Researcher: The target is tubulin-specific chaperone A from a percomorph fish, possibly just one domain of it: MREAVHSGLCLSLPLTTIRLLPVVERRLAKEESTYKTEAKEQEEKIERMKAEAGDEYVIKKQMEVLQESKMMIHDSHRRLVTAHSALVQILETEEDLNESEEYKEAKNILDSLKSVM

The starting binder is a nanobody: EVQLVESGGGLVQTGGSLRLSCTASGSISSFIDLGWYRQVPGTQYELVAGIIGRSITEYEDSVKGRFTISRDNAKNTLYLQMNSLKPEDTGMYYCAGLLEESLEFSWGQGTQVTVSS

In silico complex, binder last:
Amino acid sequence: MREAVHSGLCLSLPLTTIRLLPVVERRLAKEESTYKTEAKEQEEKIERMKAEAGDEYVIKKQMEVLQESKMMIHDSHRRLVTAHSALVQILETEEDLNESEEYKEAKNILDSLKSVM
Amino acid sequence: EVQLVESGGGLVQTGGSLRLSCTASGSISSFIDLGWYRQVPGTQYELVAGIIGRSITEYEDSVKGRFTISRDNAKNTLYLQMNSLKPEDTGMYYCAGLLEESLEFSWGQGTQVTVSS
């Protein structure tokens, strides 16, 4: 068994979580951005095919690929919102830790990410 | 409750390789994010490698080019291939991630990696 799981020292768990949640949010934001770029490129490809009077069946298949990318955008965004909510919740629950560097940094990141959500 | 079980740690000489495995007892999709973390003696837990969605990977600077994260969704398993190991890579390695339902990090028991000179 891990010592962290067995000990009554879950003191480090709240601070560890506060420290790591922003990392999770940054990674999810990068994932969402990646899928948005993929979808934009696919849209442009489809528009070129339509302008060149491309095969309707091939265009339909490309639209299906685009829809998959859009679903991945939605999934990434949903996970990002959930991770953001987790950060908000732990900072509210652990206000007694507000003088720690981890708390202060997470709060600053939370405030900066608010404009992107 | 989803449990994470790591394996593959051990003693290896400088320049050697190890492959860590992390198997989830439930669906790996229960996690918003899942990755490899380590605690090198005298340090905090840090993300070593993370993978989100289809393709977004992230690595700690000191392991870039030497470590590769991957996963096999059919086996509910996350892997970390560690090549060109150095003594400073010595530490306890954990598989961990944010559970969507509880908004808490779930941690495996950890597997020790020891790199000798």
């Amino acid at each position: 068994m891990r010592e962290a799981v067995h000990s009554g020292l879950c003191l480090s768990l709240p601070l560890t979580t506060i420290r790591l949640l922003p990392v999770v949010e940054r990674r999810l934001a990068k994932e969402e951005s990646t899928y948005k770029t993929e979808a934009k490129e696919q849209e442009e490809k489809i528009e070129r095919m339509k302008a060149e009077a491309g095969d309707e069946y091939v265009i339909k298949k490309q639209m299906e690929v685009l829809q998959e990318s859009k679903m991945m955008i939605h999934d990434s965004h949903r996970r990002l919102v959930t991770a953001h909510s987790a950060l908000v919740q732990i900072l509210e629950t652990e206000e007694d830790l507000n003088e720690s560097e981890e708390y202060k940094e997470a709060k600053n990141i939370l405030d900066s990410l608010k404009s992107v959500m | 409750e989803v449990q994470l079980v790591e394996s593959g740690g051990g003693l290896v000489q400088t320049g050697g390789s190890l492959r860590l495995s992390c198997t989830a007892s439930g669906s790996i999709s229960s996690f918003i994010d899942l990755g490899w973390y380590r605690q090198v003696p005298g340090t905090q837990y840090e993300l070593v490698a993370g993978i989100i969605g289809r393709s977004i990977t992230e690595y700690e600077d000191s392991v870039k080019g030497r470590f590769t994260i991957s996963r096999d969704n059919a086996k509910n398993t996350l892997y970390l291939q560690m090549n060109s190991l150095k003594p400073e890579d010595t530490g306890m390695y954990y598989c961990a991630g944010l559970l969507e339902e509880s908004l808490e990090f779930s941690w495996g028991q950890g597997t020790q990696v020891t790199v000798s000179s």

Where does it sit?

Modeller: On a mostly helical surface. The target's L20, L21 and V24 form a hydrophobic patch under the nanobody's CDR3 and framework, while its R27 forms salt bridges with the binder's D33 and E58. CDR3 also reaches the target's helix around T82 and A86. Numbering is sequential along each chain, with no antibody scheme. Every structure and binding effect here is predicted, and none of these binders has been made or tested.

Researcher: True or false: compared with the start, D33→E in CDR1 changes binding very little.

Modeller: True, as predicted, so the start stays the incumbent. Glutamate still touches the target's V24 but loses the salt bridge to R27. Keeping a negative charge near that arginine may soften the loss.

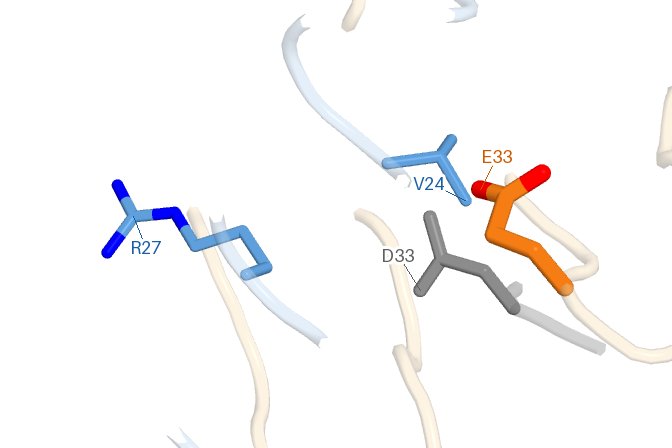
D33→E beside the target's V24 and R27, with the old side chain gray, the new one orange and target residues blue. Only one of the repeated predictions is pictured each time, with dashes for its possible hydrogen bonds; a bond that most other predictions lack is treated as absent in the text.

Researcher: Rate I32→E/G50→Y/I52→D/F105→V, which spans all three CDRs.

Modeller: Very harmful, most likely, and no reliable complex emerges. In the incumbent, I32 lies against the target's R79 and T82, G50 grazes R27, I52 meets R27 and E31, and F105 covers the hydrophobic patch. Added charge, crowding or lost hydrophobic surface could each be responsible.

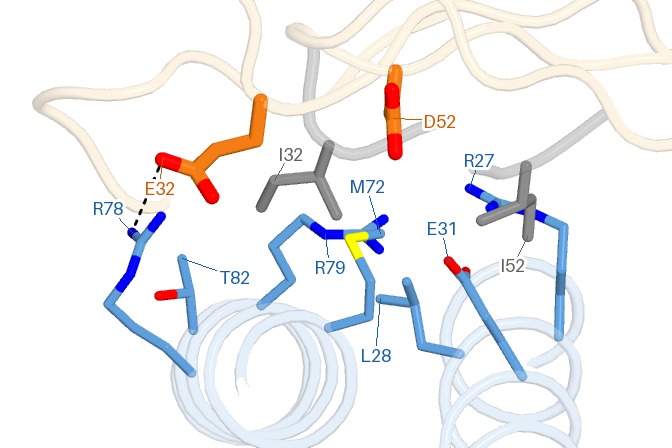
I32→E and I52→D, with the target's R27, E31, R79 and T82.

Researcher: Tell me what I52→W alone does to affinity.

Modeller: It lowers predicted affinity sharply. Isoleucine fits against the target's R27 and E31, whereas tryptophan yields no convincing placement. Its broad double ring may be too large for that space.

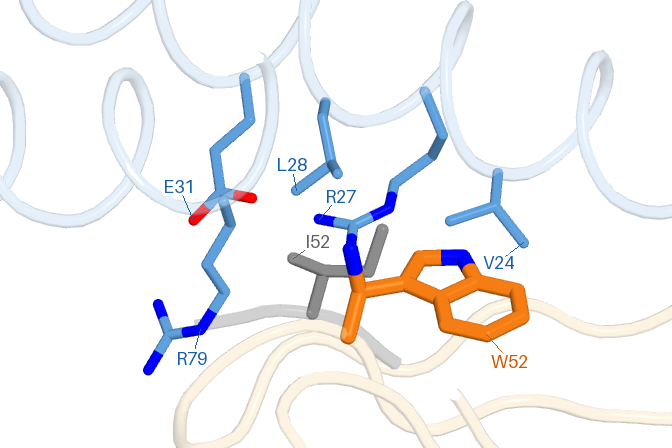
I52→W near the target's R27, L28 and E31.

Researcher: Is binding gained or reduced with E58→Q in CDR2?

Modeller: Neither; predicted binding is about the same, and the incumbent stays. Glutamine remains against the target's R27 and trades the salt bridge for a hydrogen bond, which seems adequate in this setting.

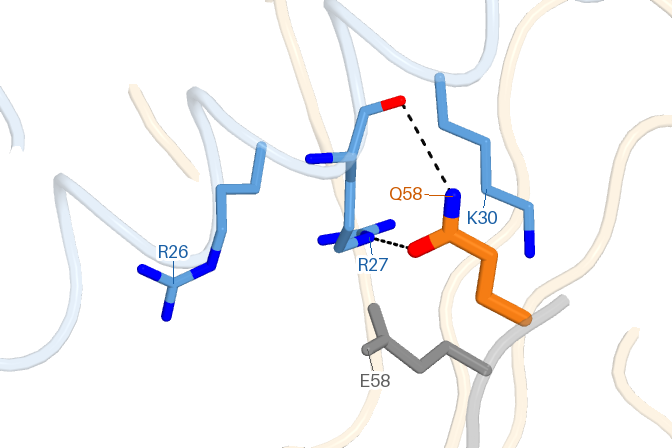
E58→Q with the target's R26, R27 and K30.

Researcher: Should I prioritize I52→Y when choosing which binders to make?

Modeller: Yes; predicted binding rises, and this becomes the incumbent. Tyrosine gives up isoleucine's contact with the target's E31 but both rests against R27 and hydrogen-bonds to it. A smaller ring than tryptophan's, with a polar tip, may suit this charged spot. In the framework, the binder's Y45 also gains a hydrogen bond to the target's H6.

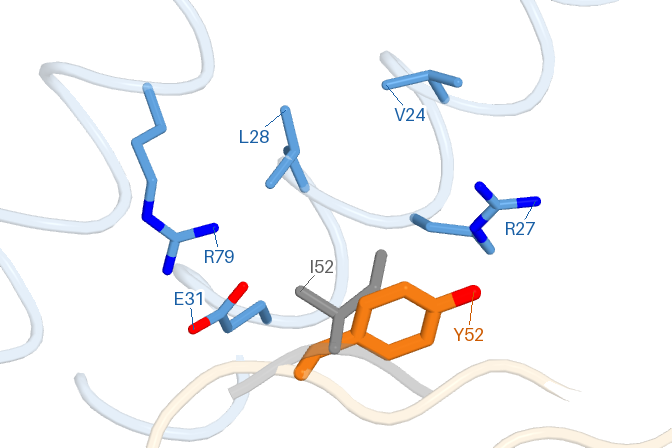
I52→Y among the target's V24, R27, L28 and E31.

Researcher: True or false: Y52→Q/I56→V/L98→F/L103→F, across CDR2 and CDR3, changes binding very little.

Modeller: False; predicted binding deteriorates greatly. Q52 leaves the target's R27 for L28, V56 loses T34 and Y35, F98 loses A83, and F103 trades S85 for T82. CDR2's backbone hydrogen bonds to the target's E31 and Y35 also go. That loop appears loosened, though no single change can be blamed.

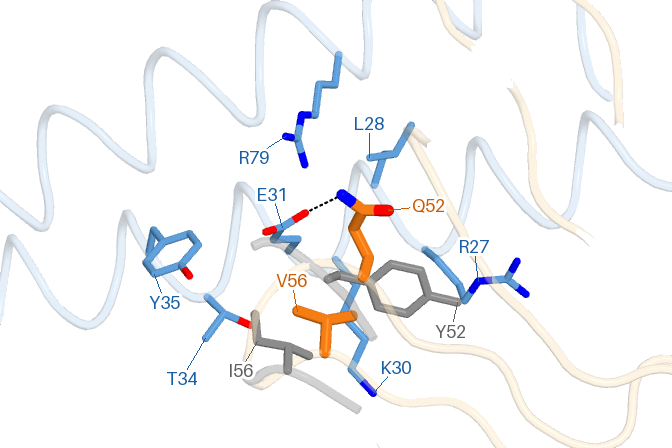
I56→V and Y52→Q, with the target's R27, L28, E31, T34 and Y35.

Researcher: Rate L103→Q in CDR3.

Modeller: Harmful, most likely. Leucine touches the target's S85 and A86, while glutamine keeps only A86. The binder also loses Y45's bond to the target's H6 and R54's salt bridge to E38. In this pose, leucine may help steady the wider interface.

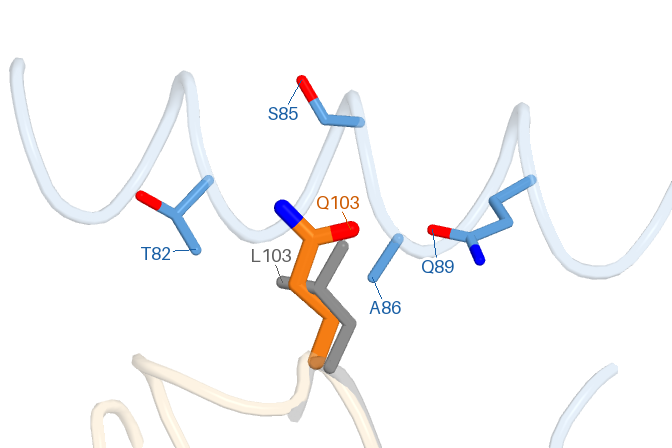
L103→Q beside the target's T82, S85, A86 and Q89.

Researcher: What does I56→Y in CDR2 do to affinity?

Modeller: It leaves predicted affinity about level, so we keep the incumbent. Like isoleucine, the ring contacts the target's E31 and T34, but it exchanges Y35 for K30. The binder's hydrogen bonds to H6 and E31 disappear, so there seems to be room for a ring without a net benefit.

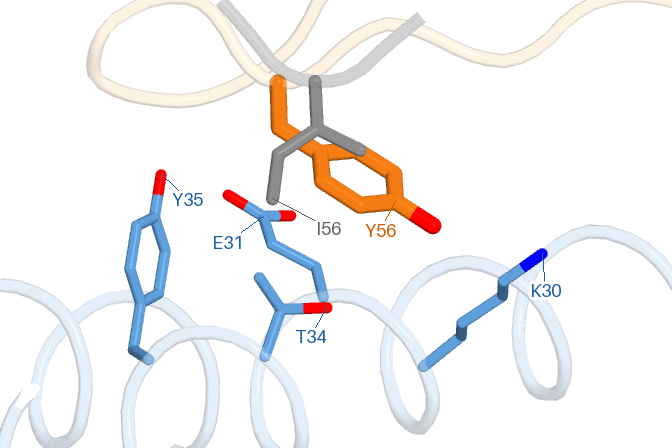
I56→Y with the target's K30, E31, T34 and Y35.

Researcher: Is binding gained or reduced with L98→F alone in CDR3?

Modeller: Reduced, in the prediction. Leucine bridges the target's L21 to A83 and A86, whereas phenylalanine touches L21 and V24 and leaves both alanines. The binder shifts, and its I32 loses T82 and a backbone hydrogen bond to the target's R79. With these neighbours, the ring seems to fit only at a cost elsewhere.

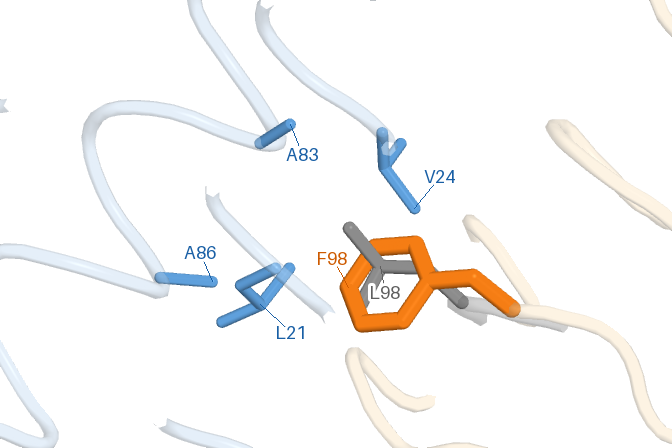
L98→F among the target's L21, V24, A83 and A86.

Researcher: Should I prioritize Y52→T/I56→Y/L98→F/F105→M?

Modeller: Yes; predicted binding rises, making this design the incumbent. The binder shifts, and F98 now spans the target's L21, V24, T82, A83 and A86. M105 keeps phenylalanine's contacts with L20 and V24 and adds T17 and L21. T52 touches R27, L28 and E31, hydrogen-bonding to E31 instead of R27, while Y56 moves from T34 and Y35 toward R27 and K30. The binder's I32 again loses its bond to R79.

Flexible methionine may make room for the ring at 98, but that is an inference. Neither Y56 nor F98 helps alone in the predictions, and the credit belongs to the combination.

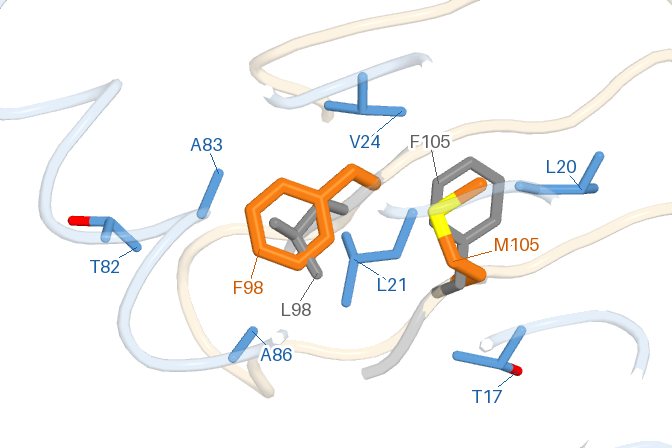
L98→F and F105→M against the target's T17, L20, L21, V24, T82, A83 and A86.

Researcher: True or false: D33→Q changes binding very little against this incumbent.

Modeller: False; predicted binding deteriorates severely. Aspartate touches the target's V24 and forms a salt bridge with R27, but glutamine retains only V24. The pose moves, and the binder's T52 slips off E31. Since glutamate is tolerated in the starting design, the missing charge is a plausible cause.

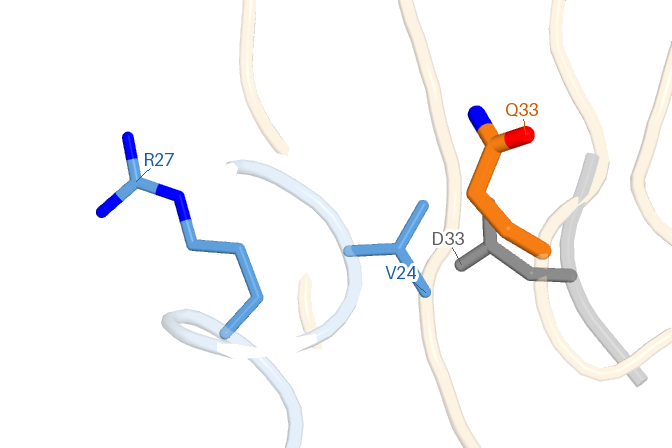
D33→Q beside the target's V24 and R27.

Researcher: Rate D33→L.

Modeller: Very harmful, most likely, with no dependable pose. Leucine might suit the target's V24, but it cannot replace aspartate's pairing with R27. That again suggests this position needs an acid.

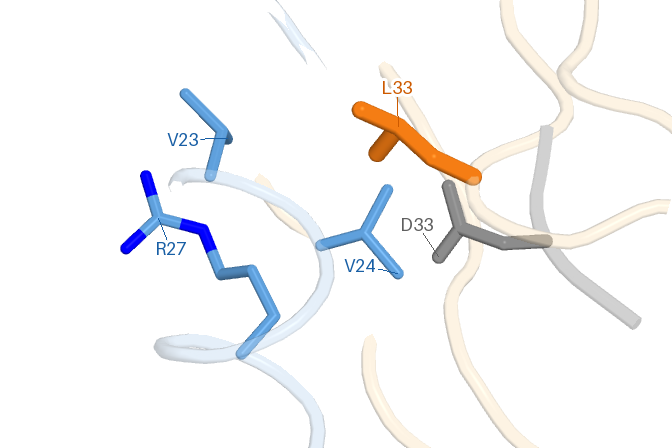
D33→L near the target's V23, V24 and R27.

Researcher: Tell me what L103→Q does to affinity in the present background.

Modeller: It raises predicted affinity, and this becomes the incumbent. In the shifted pose, leucine only brushes the target's T82, A86 and Q89, whereas glutamine settles against T82. A polar side chain may be preferable once leucine has little to grip, which would explain why the same change fares differently in the earlier pose.

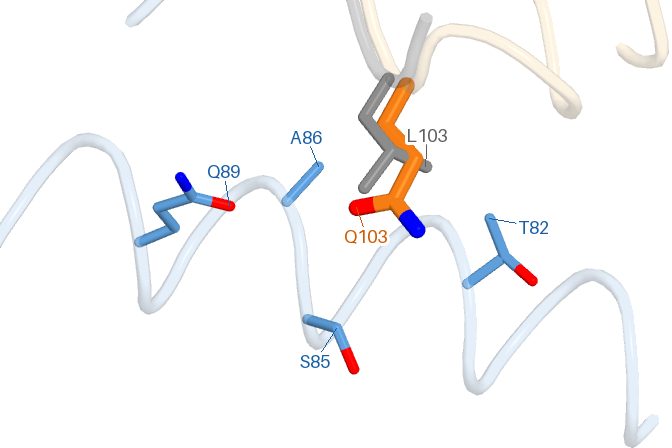
L103→Q with the target's T82, S85, A86 and Q89.

Researcher: Is binding gained or reduced with R54→G in CDR2?

Modeller: Neither, by the prediction, so the incumbent stands. Arginine touches the target's M72, while glycine makes only glancing contact with E31, Y35 and R79. The long side chain apparently contributes little here.

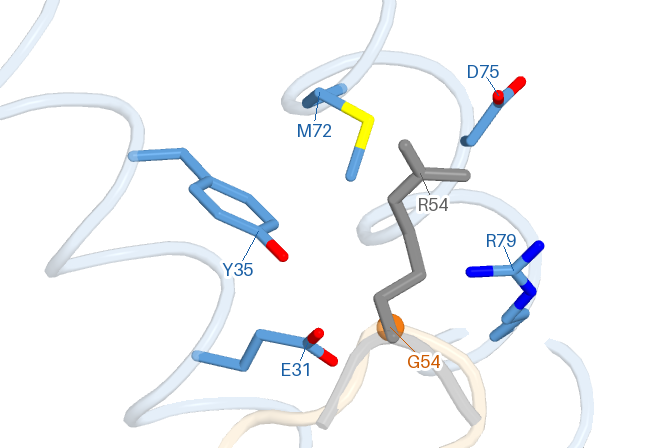
R54→G near the target's E31, Y35, M72 and R79.

Researcher: Should I prioritize F98→S?

Modeller: No; predicted binding falls steeply. Serine keeps the target's V24 but loses the ring's contacts with L21, T82, A83 and A86. A small polar residue probably leaves a gap in the hydrophobic centre of the interface.

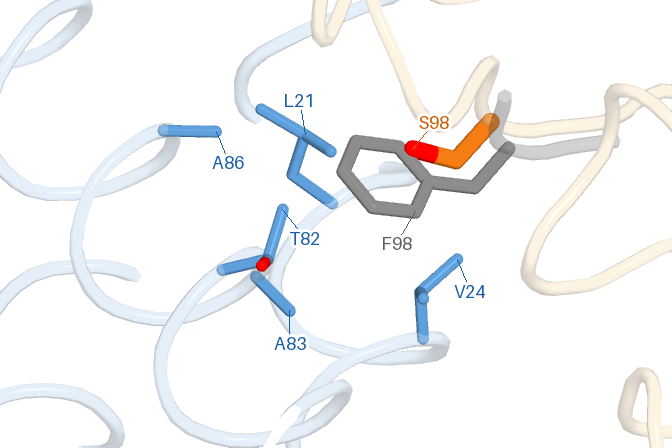
F98→S among the target's L21, V24, T82, A83 and A86.

Researcher: True or false: G53→A in CDR2 changes binding very little.

Modeller: True, as modelled, and the incumbent is retained. Both residues merely skim the target's R79. The binder's R54 picks up Y35 while its T52 lets go of L28, so the extra methyl seems to cause only a minor rearrangement.

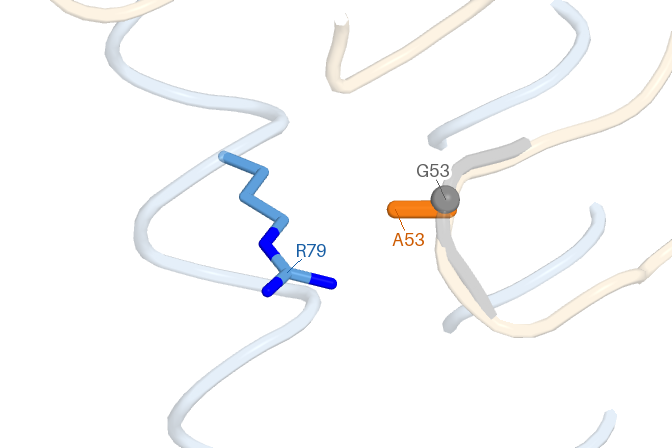
G53→A next to the target's R79.

Researcher: Rate E58→D.

Modeller: Neutral, most likely, so glutamate stays. It forms salt bridges with the target's R27 and K30, and the shorter aspartate keeps just the one to R27. The link to K30 therefore looks dispensable.

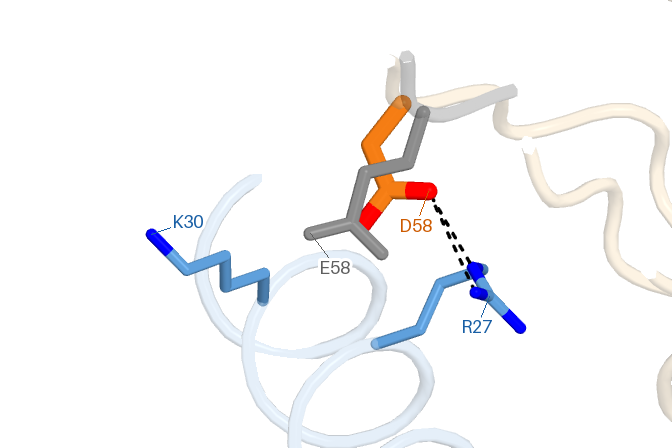
E58→D with the target's R27 and K30.

Researcher: And what does E58→Q do to affinity in this incumbent?

Modeller: It lowers predicted affinity greatly. Both salt bridges go, leaving glutamine against the target's R27 with a hydrogen bond to its backbone. The binder's D33 and T52 also lose close contact with R27, and new hydrogen bonds elsewhere do not compensate. The starting design tolerates this change, so the shifted pose seems more dependent on an acid here.

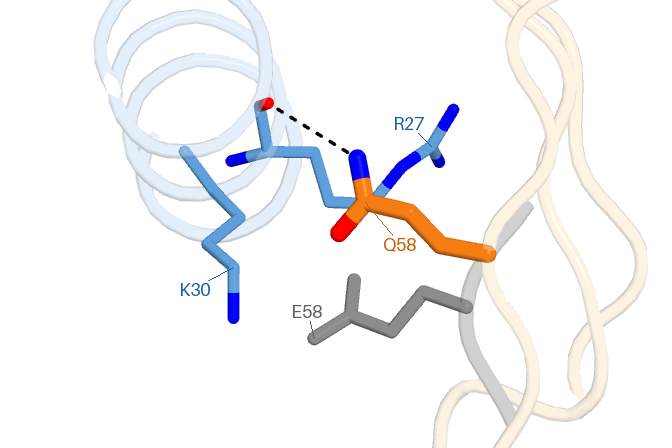
E58→Q beside the target's R27 and K30.

Researcher: Is binding gained or reduced with D33→K/T52→L/Y56→W/E100→Q, across the three CDRs?

Modeller: Greatly reduced in the prediction, with no credible complex. The changes put a positive charge where D33 pairs with the target's R27, remove T52's hydrogen bond to E31, enlarge the ring beside K30, and neutralize E100 opposite R78. The charge reversal is a natural suspect given the other results at 33, but it is not isolated.

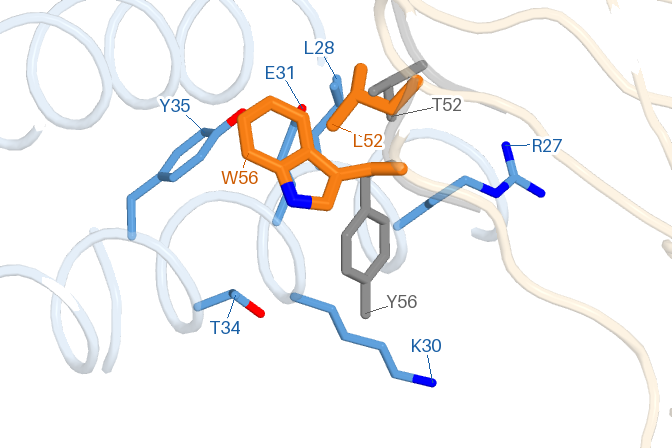
Y56→W and T52→L laid onto the incumbent's pose, with the target's R27, L28, K30 and E31.

Researcher: Which design is best overall?

Modeller: The one carrying I52→T/I56→Y/L98→F/L103→Q/F105→M relative to the start. Its predicted binding is far better, and its interface is modelled with confidence.

Its sequence is: EVQLVESGGGLVQTGGSLRLSCTASGSISSFIDLGWYRQVPGTQYELVAGITGRSYTEYEDSVKGRFTISRDNAKNTLYLQMNSLKPEDTGMYYCAGFLEESQEMSWGQGTQVTVSS

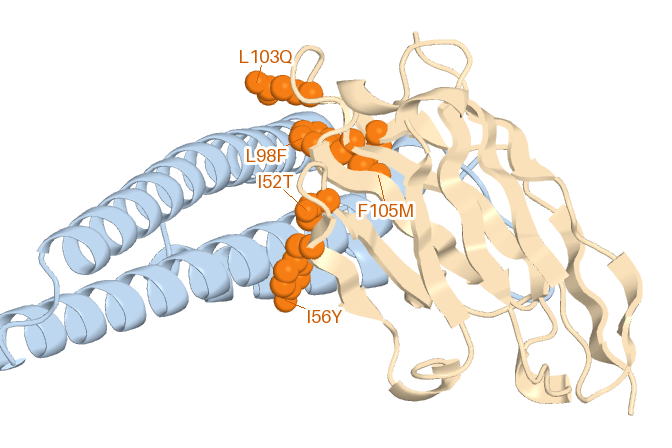
The whole final complex, with the target pale blue, the binder pale orange and side chains that differ from the start as orange spheres.

Researcher: What does this target want from a binder?

Modeller: The predictions favor acids at binder positions 33 and 58, facing the target's R27. They also favor a large hydrophobic side chain at 98, reaching from the target's L21 and V24 across to A83 and A86. Phenylalanine serves there in company with M105, T52 and Y56, so those are best kept together. The binder's framework residues Y37, Y45 and W107 extend the contact along the target's L13 to V23, and E100 pairs with R78, though none is changed on its own.

At binder position 103, the predictions prefer leucine when it is well seated and glutamine in the final pose. Positions 53 and 54 look tolerant of the small residues tried. In the final design they argue against removing the charge at 33 or 58 and against a small polar residue at 98, and tryptophan at 52 fares badly in the starting one. Any change needs judging afresh when the pose moves.